Researcher: The target is protein CBG26759 from Caenorhabditis briggsae: MRPWFLLLLFIVAFSIANAQNEEYRKMTMWIIERQLFWLKVAIKENNYPQIVRLFNFKGAENVTGVIEEYKNVEFHVKTLEFRSTIRKNLIEGYLNTVNLLTKERRQYAVFLQRSAKSTTDWQIWMRLMSGPLDRTTPSPKI

The starting antibody Fv, numbered sequentially along each chain, is: VH: EVQLVESGGGLVQPGGSLRLSCAASGFTIEEYAIHWVRQAPGKGLEWVAAIGNGFGSTYYADSVKGRFTISADTSKNTAYLQMNSLRAEDTAVYYCSREGPHGYFGVWGQGTLVTVSS VL: DIQMTQSPSSLSASVGDRVTITCRASQDIYKSLAWYQQKPGKAPKLLIYSASKLQSGVPSRFSGSRSGTDFTLTISSLQPEDFATYYCQQSSYYPPTFGQGTKVEIK

Modeller: Every structure and binding outcome here comes from computation, not measurement.

Researcher: Heavy Asn53, in CDR-H2, rests against target Glu33. What verdict would you give heavy N53V?

Modeller: Unfavourable; predicted binding goes down. The design has no reliable pose, so the cause is unclear.

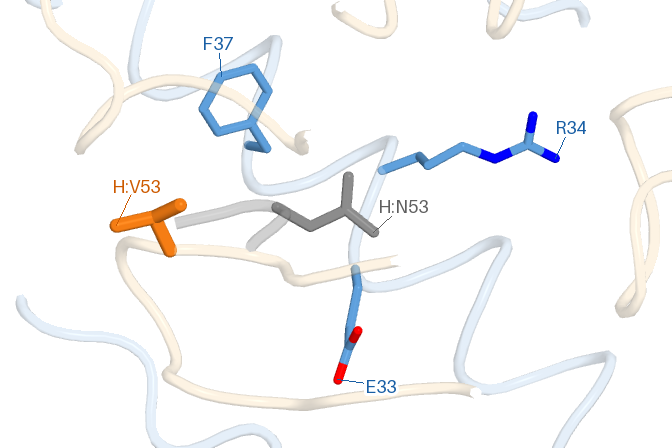
Heavy N53V is overlaid on the earlier pose near target Glu33, Arg34 and Phe37, with the old side chain gray, the new orange and target residues blue. Throughout, dashed lines are the polar contacts of just the one model drawn; the description keeps to bonds found in a majority of the models.

Researcher: Heavy Tyr32 lies against target Phe37 and Trp38, and heavy Ser57 hydrogen-bonds to target Glu33. Is heavy Y32V+S57R bad news?

Modeller: Yes, predicted binding suffers. The pose is uncertain. Lost aromatic packing or a crowded arginine could be responsible, but neither edit is isolated.

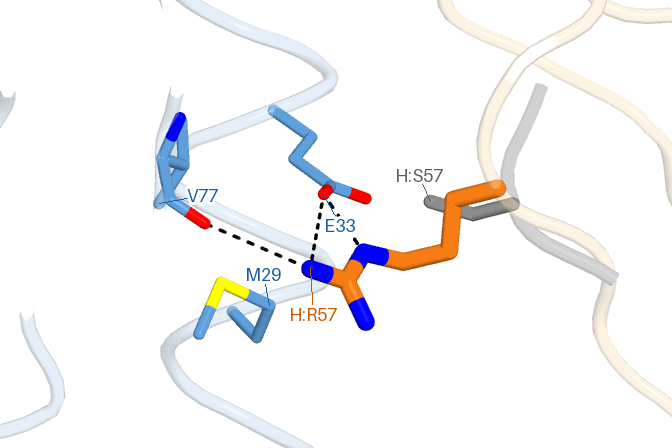
Heavy S57R is shown with target Met29, Glu33 and Val77.

Researcher: Heavy Glu99, in CDR-H3, forms a salt bridge with target Arg34. Would you expect heavy E99Q to destabilise the complex?

Modeller: Yes, the predicted loss is large, and no dependable pose emerges. Glutamine keeps roughly the shape but removes the charge, suggesting that the salt bridge is an anchor.

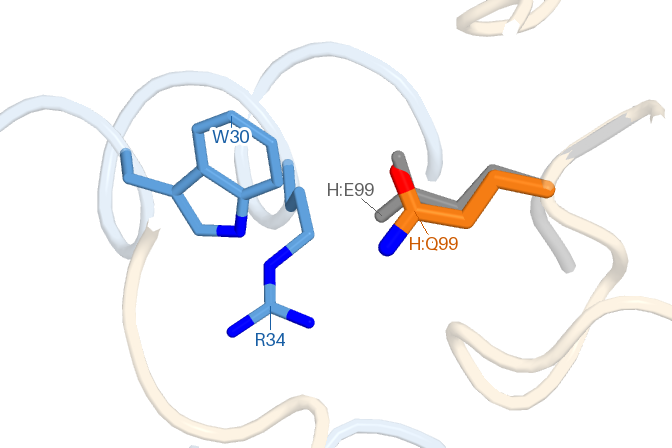
Heavy E99Q is overlaid on the earlier pose near target Trp30 and Arg34.

Researcher: Light Ser92, in CDR-L3, hydrogen-bonds to target Arg114. Your verdict on light S92V?

Modeller: Neutral; predicted binding is flat. Valine only grazes the target, including Trp30 and Arg34, while heavy Gly103 and light Ser91 gain backbone hydrogen bonds that may compensate. The baseline stays.

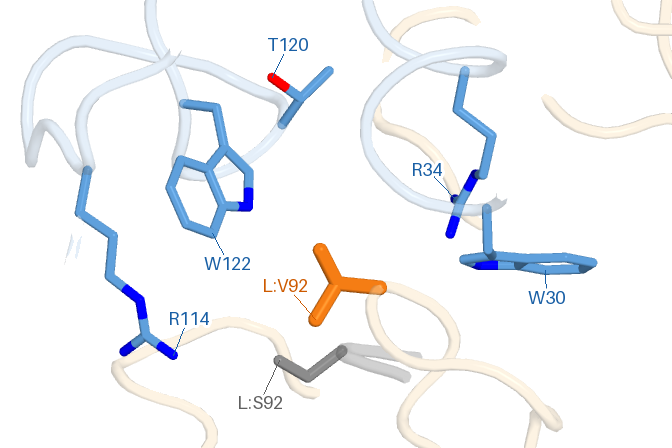
Light S92V is shown with target Trp30, Arg34, Arg114, Thr120 and Trp122.

Researcher: Heavy Gly103, in CDR-H3, just brushes target Arg34. Is heavy G103L bad news?

Modeller: No, good news: predicted binding rises, and this becomes the baseline. Leucine packs against target Arg34 and Thr120, probably filling space that glycine leaves empty. Heavy Glu99 also gains a hydrogen bond to target Trp38, although light Ser92 loses its bond to target Arg114.

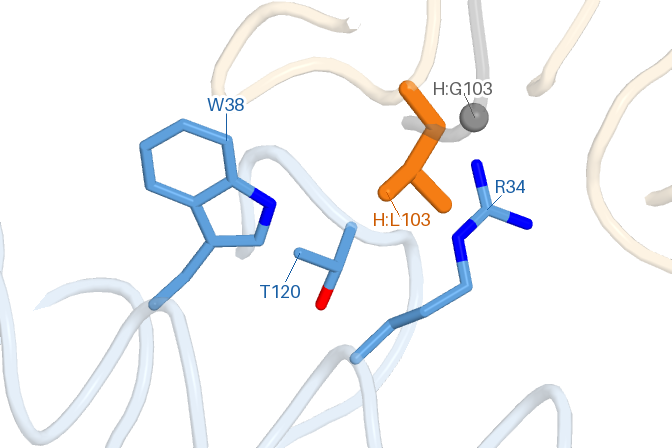
Heavy G103L is shown with target Arg34, Trp38 and Thr120.

Researcher: Heavy Tyr59 contacts target Trp30 and hydrogen-bonds to Glu33. Light Tyr93 contacts target Met27, Ile31 and Arg114, hydrogen-bonding to that arginine. Would heavy Y59F + light Y93G destabilise the complex?

Modeller: Yes, it is likely destabilised. Phenylalanine keeps the target Trp30 contact but lacks the hydroxyl for Glu33, and glycine gives up the tyrosine's packing. This design alone cannot say which loss matters.

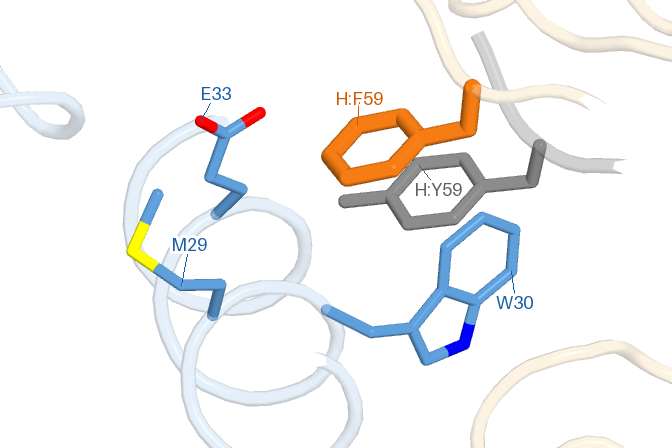
Heavy Y59F is shown with target Met29, Trp30 and Glu33.

Researcher: Heavy Glu99 pairs with target Arg34 and Trp38, while heavy Leu103 leans on target Arg34 and Thr120. What verdict does heavy E99I+L103N get?

Modeller: Strongly unfavourable; predicted binding drops sharply, with no trustworthy pose. Removing the acid again fits the E99Q result, though replacing the leucine may contribute.

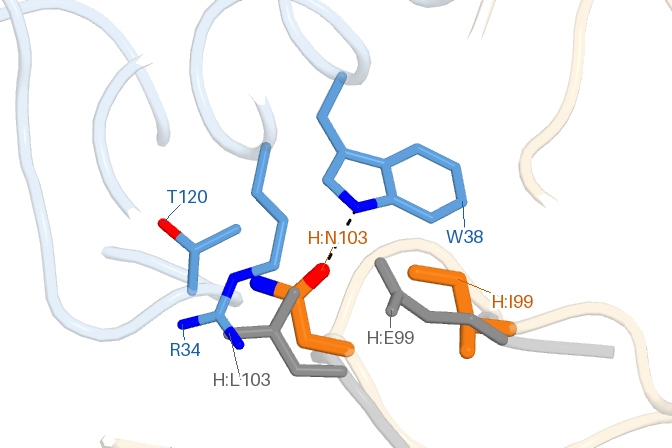
Heavy E99I+L103N is shown with target Arg34, Trp38 and Thr120.

Researcher: In CDR-H2, heavy Gly54 skims target Phe37 and heavy Ser57 bonds to target Glu33. Is heavy G54W+S57Y bad news?

Modeller: No, the prediction is neutral, so the baseline stands. Tryptophan covers target Phe37, Lys40, Val41 and Lys44, and tyrosine also meets Phe37. The serine's hydrogen bond and several contacts elsewhere disappear, perhaps cancelling the added packing.

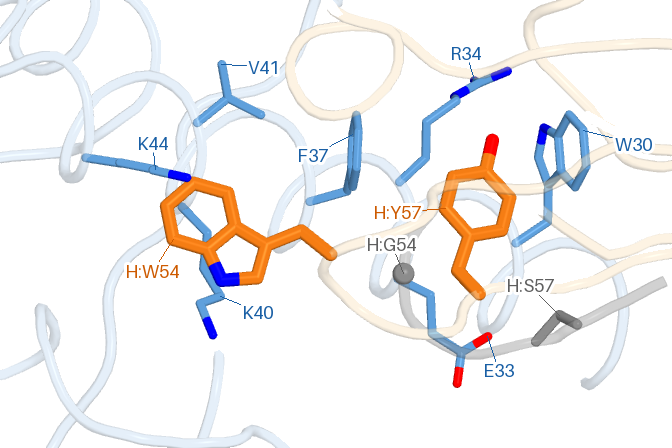
Heavy G54W+S57Y is shown with target residues including Glu33, Phe37, Lys40, Val41 and Lys44.

Researcher: Heavy Glu31, in CDR-H1, forms a salt bridge with target Lys44, and heavy Asn53 now sits against target Phe37. Would you expect heavy E31R+N53F to destabilise the complex?

Modeller: No, it is likely stabilised, and both edits join the baseline. Arginine lies along target Lys44 despite their like charges and forms a salt bridge with Glu45. Phenylalanine packs against target Trp30, Arg34 and Phe37. A flat ring may suit that surface in a way valine does not, but the credit cannot be divided.

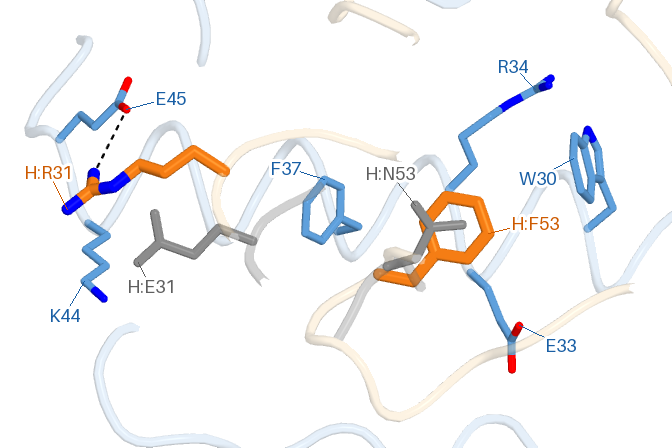
Heavy E31R+N53F is shown with target Trp30, Glu33, Arg34, Phe37, Lys44 and Glu45.

Researcher: Heavy Arg31 contacts target Lys44 and Glu45, and light Ser32, in CDR-L1, hydrogen-bonds to target Asp121. Your verdict on heavy R31D + light S32Q?

Modeller: Neutral; predicted binding holds level, and neither edit is kept. Aspartate pairs with target Lys44. Glutamine still bonds to target Asp121 and reaches the Thr119 backbone, while nearby light residues trade contacts. With opposite charges side by side on the target, heavy position 31 may find a partner either way.

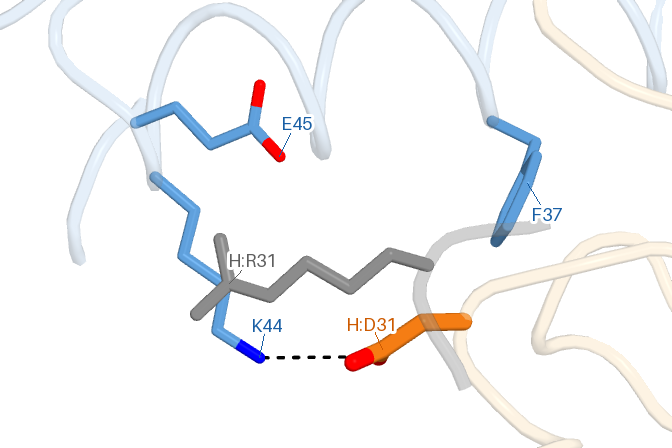
Heavy R31D is shown with target Phe37, Lys44 and Glu45.

Researcher: Heavy Gly52, in CDR-H2, has no consistent target contact, and light Ile29, in CDR-L1, hardly reaches target Arg114. Is heavy G52I + light I29E bad news?

Modeller: No, predicted binding improves, making this the baseline. Isoleucine packs against target Arg34 and Phe37, while heavy Phe53 loses its Arg34 contact. Glutamate makes only glancing contact with target Arg87, Lys88 and Arg114. Space filling and attraction to that positive patch are both plausible, and neither is isolated.

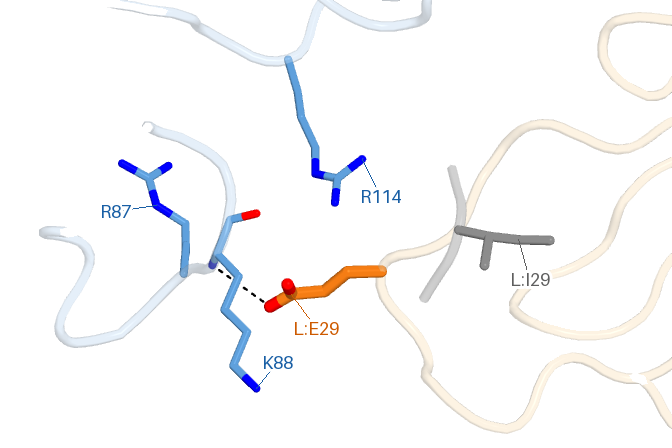
Light I29E is shown near target Arg87, Lys88 and Arg114, with the old binder overlaid on the new pose.

Researcher: Heavy His102 now scarcely meets target Thr119, and light Pro96 packs against target Trp30. Would heavy H102G + light P96L destabilise the complex?

Modeller: No, stability likely stays the same, and so does the baseline. Glycine remains marginal at target Thr119, and leucine keeps the Trp30 contact. Gains and losses elsewhere seem to balance.

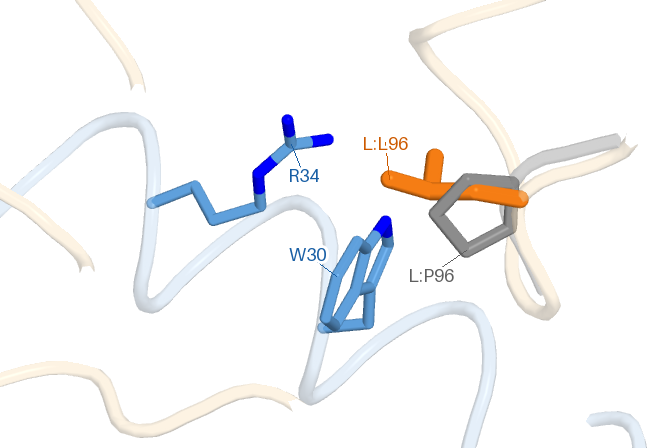
Light P96L is shown with target Trp30 and Arg34.

Researcher: Heavy Phe55, in CDR-H2, lies across target Glu33, Leu36, Phe37 and Phe75. What verdict would you give heavy F55S?

Modeller: Neutral; predicted binding is flat, and the edit is not kept. Serine hydrogen-bonds to target Glu33, which may offset the lost packing. Even a well-packed ring can apparently be replaceable.

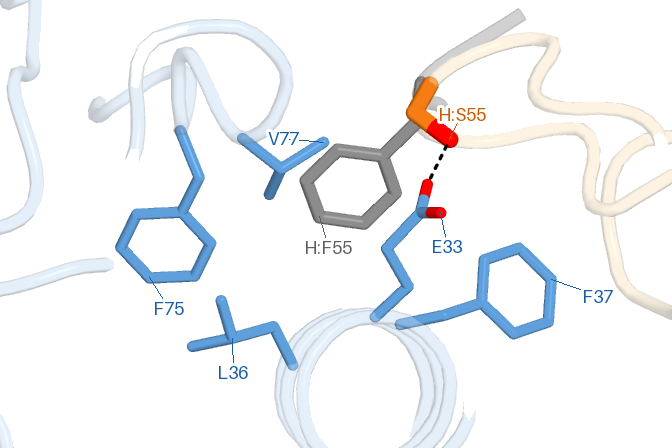
Heavy F55S is shown with target Glu33, Leu36, Phe37, Phe75 and Val77.

Researcher: Light Tyr93 still contacts target Met27, Ile31 and Arg114. Is light Y93G alone bad news?

Modeller: No, the prediction is neutral, leaving the baseline unchanged. Glycine loses those contacts but makes a backbone hydrogen bond to target Trp30. That points to heavy Y59F as the likelier cause of the earlier paired loss, although the baseline has changed since.

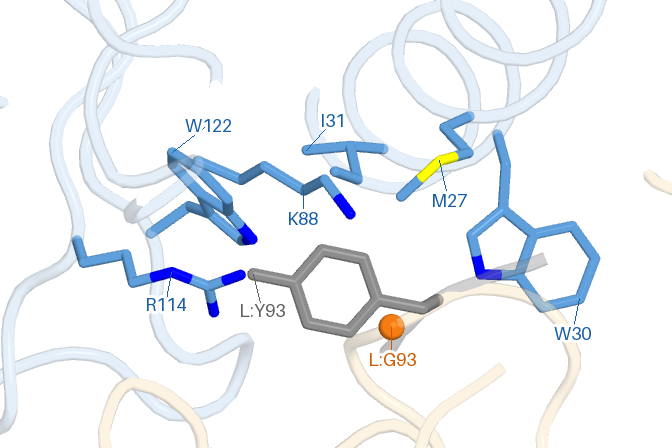
Light Y93G is shown with target residues including Met27, Trp30, Ile31 and Arg114.

Researcher: Which design comes out best overall?

Modeller: It carries heavy E31R+G52I+N53F+G103L and light I29E, and is predicted to bind far better than the start, with a confidently modelled interface: VH: EVQLVESGGGLVQPGGSLRLSCAASGFTIERYAIHWVRQAPGKGLEWVAAIIFGFGSTYYADSVKGRFTISADTSKNTAYLQMNSLRAEDTAVYYCSREGPHLYFGVWGQGTLVTVSS VL: DIQMTQSPSSLSASVGDRVTITCRASQDEYKSLAWYQQKPGKAPKLLIYSASKLQSGVPSRFSGSRSGTDFTLTISSLQPEDFATYYCQQSSYYPPTFGQGTKVEIK

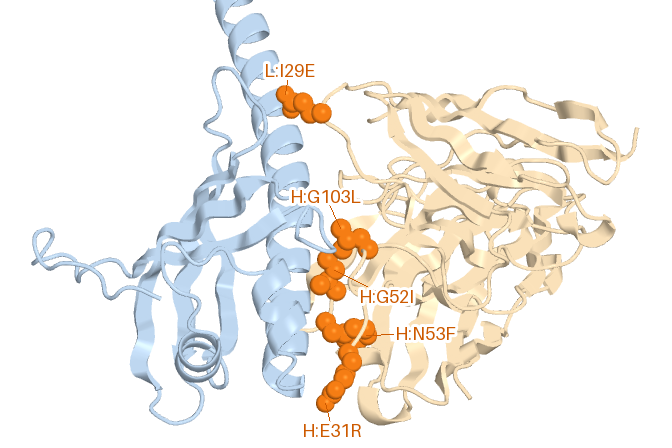
The final complex shows the target in pale blue, the binder in pale orange and the changed side chains as orange spheres.

Researcher: What does this target want from a binder?

Modeller: The predictions favour gripping the target's helical face at Trp30, Glu33, Arg34, Phe37 and Trp38. The clearest preference is an acid at heavy 99 opposite target Arg34, with leucine at heavy 103 packing alongside. Isoleucine at heavy 52 and phenylalanine at heavy 53 are also favoured, though each arrives with another edit, as do arginine at heavy 31 and glutamate at light 29.

Heavy Tyr59 is probably worth keeping for its hydroxyl to target Glu33, as is heavy Tyr32 against target Trp38. Heavy Trp47, light Tyr94 and their neighbours enclose target Trp30. Heavy 55 and light 92 and 93 appear tolerant, and heavy 31 seems to accept either charge.

Above all, the predictions argue against removing the charge at heavy 99. They also disfavour valine at heavy 53 and the heavy Y32V+S57R pair, and suggest that extra bulk brings little when it costs existing contacts.